Client: How does a binder grip a surface where water-loving carboxylates sit among greasy side chains? That is the problem at this site on an HPr-rel-A system PqqD family protein from Noviherbaspirillum.

The target is: MQWRIIDENALQLRFWDGEFVVYNALSGDIHVLDERAAHILQALQQAPADVLSLVQRFAIEWQCEPSDDLQQEIEMTVSDMHALALVERA

My starting nanobody is: EVQLVESGGGLVQAGESLRLSCAASGSTVSISIAGWYRQPPGKQREGVAAIYIGGGTKYAESVKGRFAISKANAKNTVYLQMNSLRPEDTAVYYCKVRLRITGYWGQGTQVTVSS

Consultant: Every structure and effect discussed here is computed, not measured. Numbering runs sequentially along each chain, without an antibody scheme.

In the nanobody's CDR3 loop, Lys96 and Arg98 form salt bridges with target Asp34, while Arg100, Ile101 and Thr102 lie against a target strand and helix. CDR1 meets target Glu73 and Met76, and CDR2 meets target Asp69, Gln72 and Met76. Each trial mutates the template, meaning the best nanobody so far.

Client: So if I introduce Ser32Leu/Arg98Ser, does predicted binding go down?

Consultant: Yes, it drops sharply. In the template, Ser32 rests on target Met76, while Arg98 pairs with target Asp34 and hydrogen-bonds to Thr77. Serine has neither arginine's charge nor its reach, which may explain the loss, but the variant has no reliable pose and the leucine could also contribute.

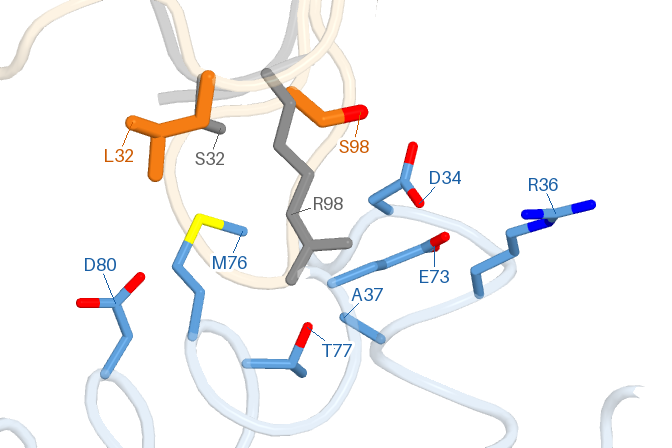
Ser32Leu/Arg98Ser is laid onto the template's pose near target Asp34, Met76 and Thr77, with old side chains gray, new ones orange and target residues blue. The close-ups each come from a single predicted structure, whose polar contacts are dashed; the text goes by what most predictions agree on, which may be fewer bonds.

Client: Say whether Gly56Tyr/Arg100Ile hurts or helps modelled binding.

Consultant: It hurts badly. Gly56 in CDR2 only grazes target Asp69, and Arg100 lies against target Asp80. Adding a ring and removing a positive charge could each be unwelcome beside these acids, though the new contacts cannot be assigned.

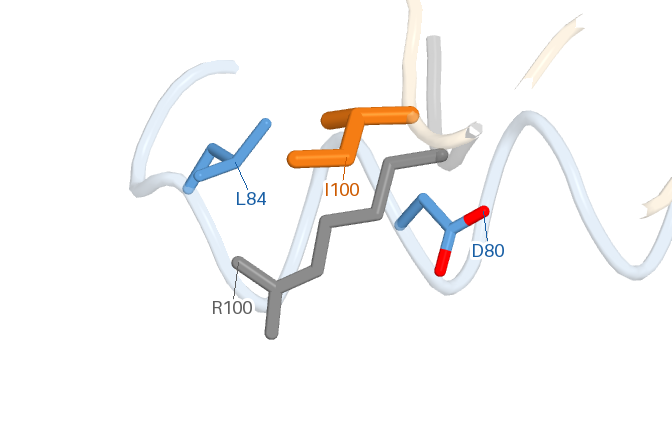
Arg100Ile is overlaid on the template's pose beside target Asp80 and Leu84.

Client: Should I expect Arg100Tyr to leave binding intact, or change it?

Consultant: Expect a change for the worse. Tyrosine keeps the contact with target Asp80 and adds Leu84, but the nanobody's Arg98 loses its salt bridge to target Asp34. The extra packing apparently fails to repay that disturbance along the loop.

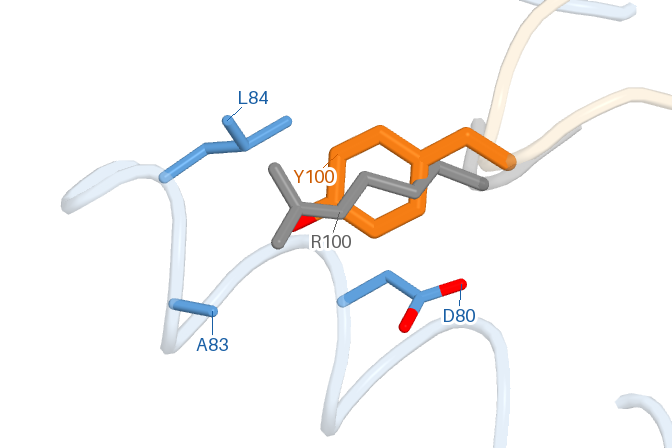
Arg100Tyr is shown with target Asp80, Ala83 and Leu84.

Client: Does Ile33Phe sacrifice predicted binding strength?

Consultant: Yes, strength is sacrificed. Both side chains at this CDR1 position lean on target Glu73, but the nanobody's Ile101 trades its contact with target Asp80 for one with Ala37. The larger ring may alter how CDR3 sits.

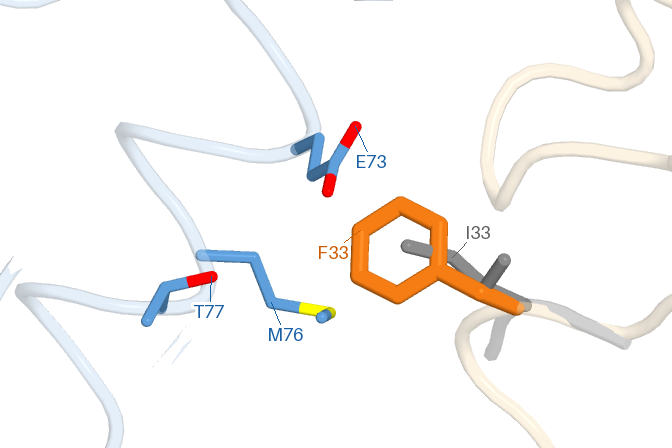
Ile33Phe is shown with target Glu73, Met76 and Thr77.

Client: Does Ile33Phe/Gly103Val make the nanobody stick better?

Consultant: No, it makes predicted binding much worse, leaving no dependable pose. Gly103 in CDR3 just brushes target Leu33 and Asp34. Since Ile33Phe alone costs less, valine seems to add harm, perhaps through crowding or by restricting a backbone that needs glycine's freedom.

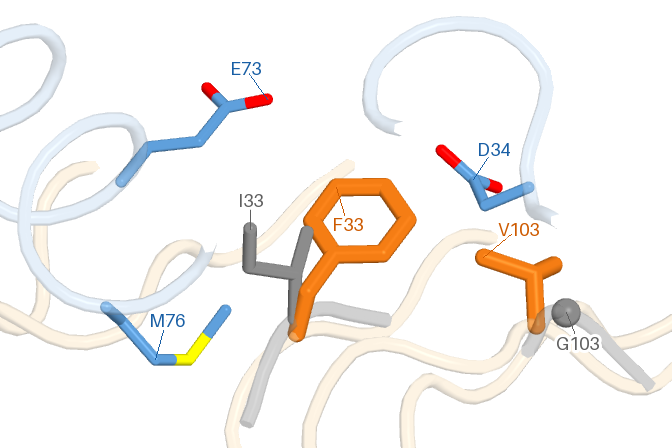
Ile33Phe/Gly103Val is laid onto the template's pose near target Asp34, Glu73 and Met76.

Client: If I introduce Ile33Val/Arg100Gly, does binding go down?

Consultant: Yes, it is predicted to fall steeply. Valine shortens the side chain touching target Glu73, and glycine removes the one touching target Asp80. Lost packing and a floppier CDR3 are plausible causes, but the variant's placement is uncertain and neither mutation is isolated.

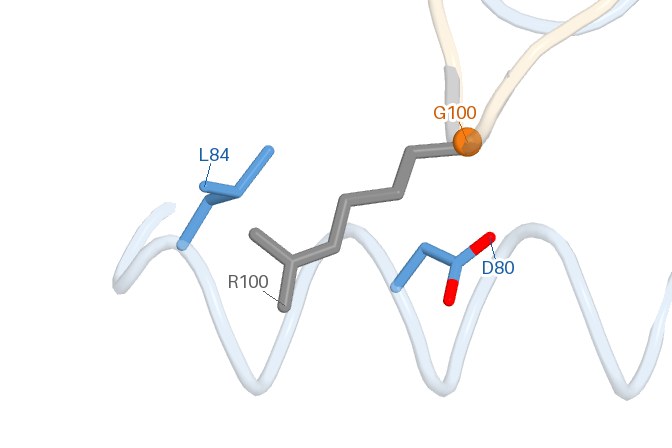
Arg100Gly is shown with target Asp80 and Leu84.

Client: Does Ile101Thr/Thr102Met hurt or help?

Consultant: It hurts predicted binding greatly. Ile101 nestles among target His31, Leu33, Asp80 and Leu84 and shares a backbone hydrogen bond with Asp34. Thr102 hydrogen-bonds to the backbone of target Val32. No trustworthy pose emerges, but the chemistry suggests a double mismatch: a hydroxyl enters a largely greasy niche, and another disappears beside the strand.

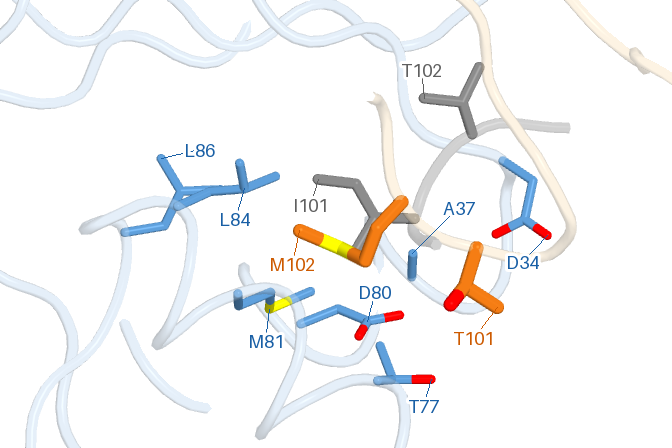
Ile101Thr/Thr102Met is shown with target Asp34, Ala37, Asp80 and Leu84.

Client: Should I expect Ile33Thr/Ile101Val to preserve binding, or change it?

Consultant: Expect it to weaken. Thr33 only skims target Asp34 and Glu73. Val101 keeps the backbone bond and gains target Ala37, but lets go of His31 and Leu84. The nanobody's Ser32 also leaves target Met76, and its Tyr52 moves from target Asp69 to Arg36. The smaller side chains seem to fill the site less well.

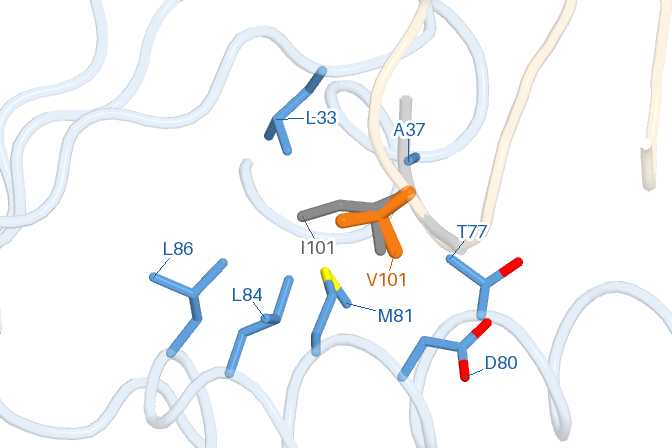
Ile101Val is shown with target Leu33, Ala37, Asp80 and Leu84.

Client: Does Gly56Ala/Lys58Leu sacrifice strength?

Consultant: Yes, a great deal of predicted strength is lost. In CDR2, Gly56 hardly reaches target Asp69 and Lys58 has no lasting partner. Both replacements are more hydrophobic, but the variant cannot be placed reliably, and the contacts do not explain the loss.

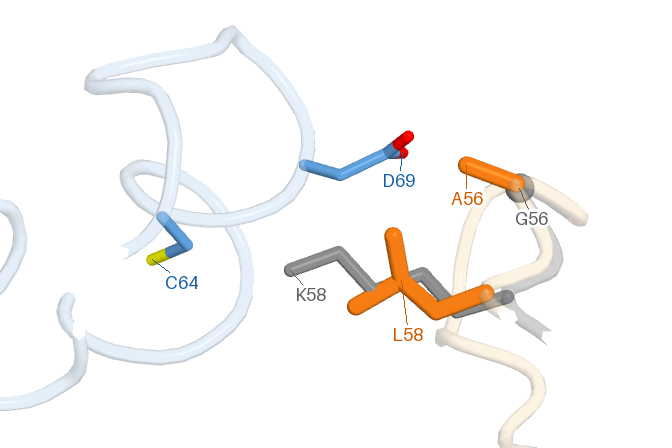
Gly56Ala/Lys58Leu is shown with target Cys64 and Asp69.

Client: Does Gly54Ser/Lys58Ser make it stick better?

Consultant: Yes, it improves predicted binding, and both mutations enter the template. Gly54's backbone hydrogen bond to target Gln72 gives way to a bond from Ser54 to target Asp69. A small hydroxyl donor suits a carboxylate, so this may be the gain. Position 58 has no steady contact before or after, yet its contribution cannot be separated.

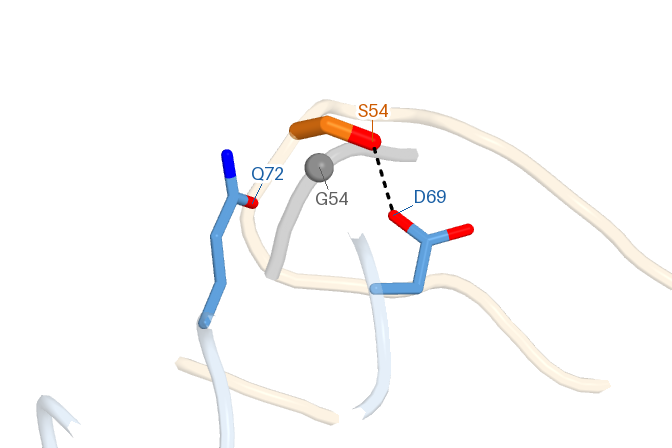
Gly54Ser is shown with target Asp69 and Gln72.

Client: So if I add Ser32Asp/Ile53Met to that template, does binding go down?

Consultant: Yes, modelled binding drops heavily, with no credible pose. Ser32 touches target Met76, and Ile53 in CDR2 lies on target Gln72 and Met76. Aspartate may be repelled by this acidic helix, while flexible methionine may fit less snugly than branched isoleucine.

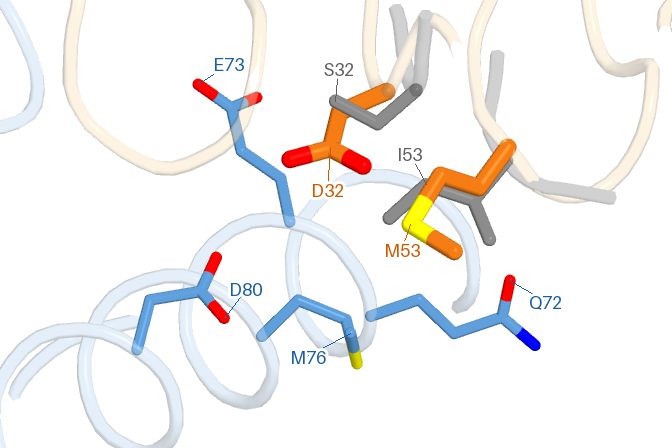
Ser32Asp/Ile53Met is shown with target Gln72, Glu73, Met76 and Asp80.

Client: Say whether Ile33Leu/Ile101Val hurts or helps.

Consultant: It hurts computed binding severely. Leucine moves the branch point of the side chain on target Glu73, and valine trims the one reaching target His31, Leu33, Asp80 and Leu84. The new contacts are unclear, but both mutations retain greasy character, which suggests that exact shape matters.

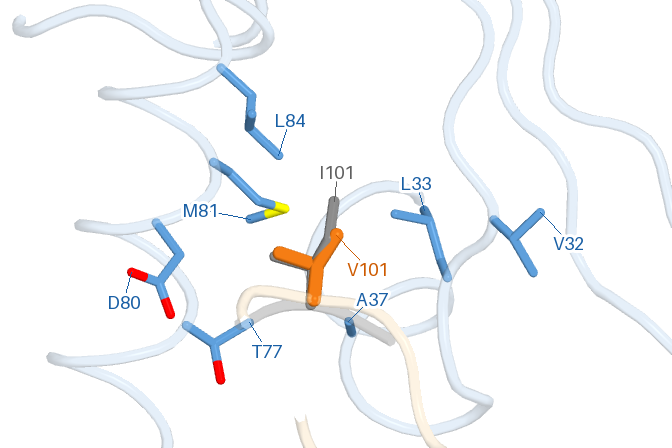
Ile101Val is shown with target Val32, Leu33, Asp80 and Leu84.

Client: On the present template, should I expect Arg100Tyr to leave binding intact?

Consultant: No, expect a large change for the worse. Arg100 here touches target Asp80 and Leu84; tyrosine keeps both and adds a hydrogen bond to Asp80's backbone. However, the nanobody's Arg98 loses its salt bridges to target Asp34 and Glu73, and its Ile101 exchanges target His31 for Ala37. Again, losses nearby seem to outweigh a local gain.

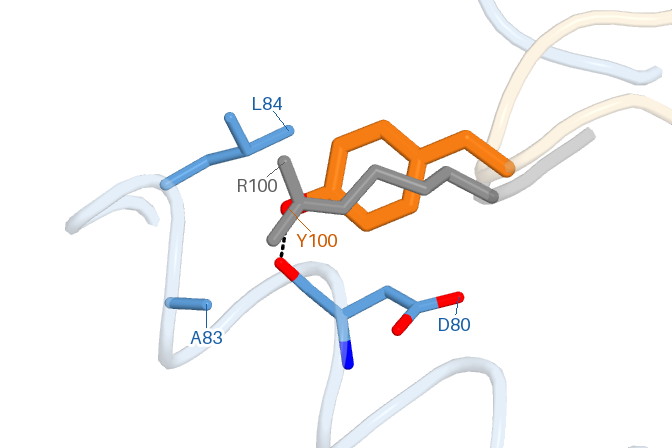
Arg100Tyr is shown beside target Asp80, Ala83 and Leu84.

Client: Does Gly56Ser sacrifice binding strength?

Consultant: No, predicted strength improves, and Ser56 joins the template. Gly56 has no persistent contact here, whereas serine hydrogen-bonds to target Asp69, giving that carboxylate another donor alongside the nanobody's Ser54. This mutation stands alone, so it earns the credit. The earlier tyrosine and alanine lack such a short hydroxyl arm, although each comes with another mutation on a different template.

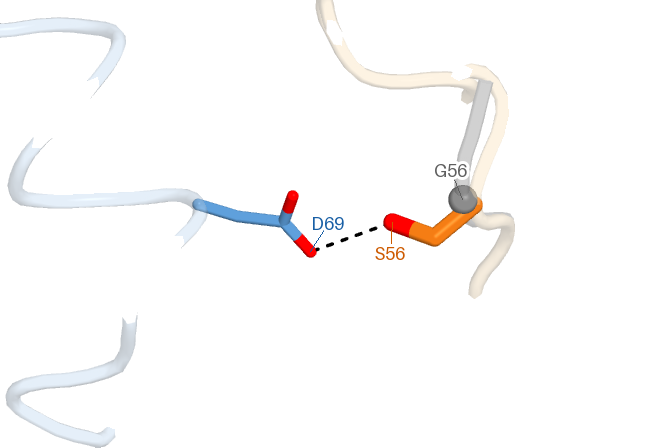
Gly56Ser is shown with target Asp69.

Client: Does Arg98Ile make the nanobody stick better?

Consultant: No, predicted binding becomes far worse. Arg98 bridges target Asp34 and Glu73, hydrogen-bonds to Thr77 and lies against Met76. Isoleucine can supply none of those polar bonds, probably the reason the variant finds no convincing pose.

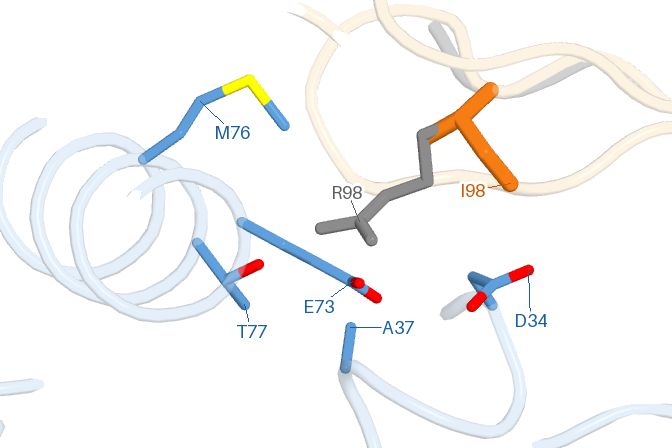
Arg98Ile is overlaid on the template's pose among target Asp34, Glu73, Met76 and Thr77.

Client: If I introduce Ile33Thr alone, does binding go down?

Consultant: Yes, it drops in the prediction. Threonine loses isoleucine's contact with target Glu73, and the nanobody's Ser32 slips off target Met76. Even glutamate has a hydrocarbon stem, and packing there appears more useful than offering a hydroxyl.

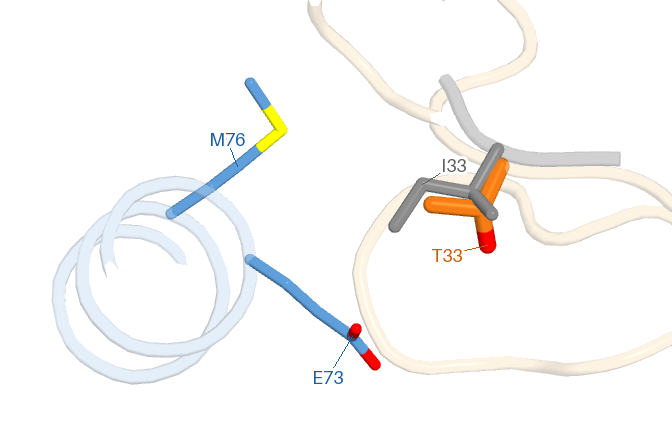
Ile33Thr is shown with target Glu73 and Met76.

Client: Does Ile31Ser/Arg100Tyr hurt or help?

Consultant: It hurts expected binding badly and leaves the pose unresolved. Ile31 in CDR1 has no stable target contact, while Arg100 now rests on target Leu84. Tyrosine is a suspect given its showing alone, but serine might also unsettle CDR1.

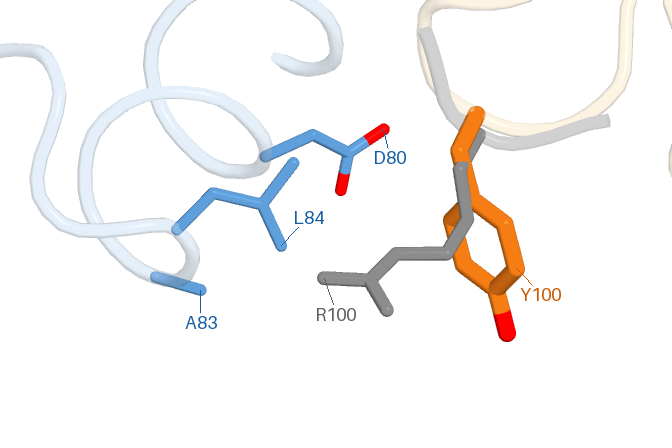
Arg100Tyr is shown near target Asp80, Ala83 and Leu84.

Client: Should I expect Thr102His to leave binding intact, or change it?

Consultant: Expect a change for the worse. Histidine still touches target Val32, but threonine's hydrogen bond to that backbone is gone. The ring can donate hydrogen bonds too, so the likely problem is geometry: a short hydroxyl fits the strand's edge better.

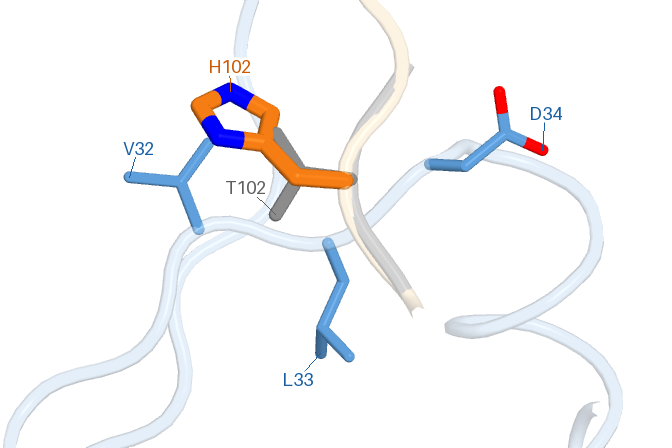
Thr102His is shown with target Val32, Leu33 and Asp34.

Client: Which design comes out best overall?

Consultant: The one carrying Gly54Ser/Gly56Ser/Lys58Ser. It is predicted to bind far better than the start, with moderate confidence in its modelled interface.

Its sequence is: EVQLVESGGGLVQAGESLRLSCAASGSTVSISIAGWYRQPPGKQREGVAAIYISGSTSYAESVKGRFAISKANAKNTVYLQMNSLRPEDTAVYYCKVRLRITGYWGQGTQVTVSS

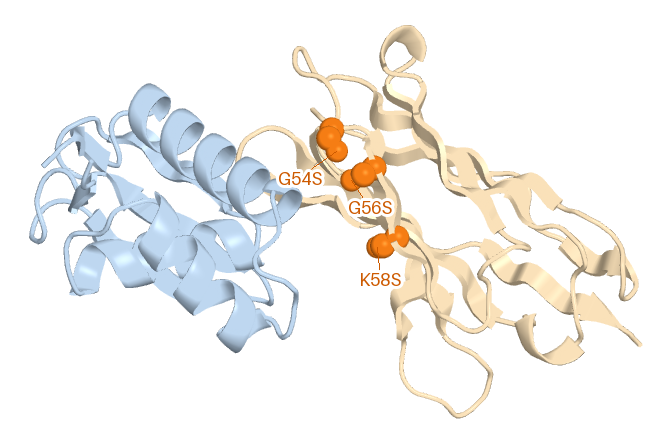
The whole final complex shows the target in pale blue and the nanobody in pale orange, with side chains that differ from the start as orange spheres.

Client: What does this target want from a binder?

Consultant: The predictions favor a CDR3 that combines charge with close fit. Arg98 spans target Asp34 and Glu73, with the nanobody's Lys96 also pairing with Asp34. Ile101 supplies hydrophobic bulk between target Leu33 and Leu84, though its replacements come only in pairs, and Thr102 offers a short donor to target Val32's backbone. Arginine is preferred at nanobody position 100, perhaps because it preserves the loop's arrangement.

In CDR2, they favor small hydroxyl donors at 54 and 56 facing target Asp69, with the clearer evidence at 56. The nanobody's Ser32, Ile33 and Ile53 provide packing along the target helix.

They disfavor removing Arg98's charge, reshaping either Ile33 or Ile101, and putting rings at 100 or 102. Paired mutations also caution against an acid at nanobody position 32 and bulk at 103. Above all, they favor adding short hydrogen-bond donors toward target Asp69 while keeping CDR3's salt bridges and packing intact.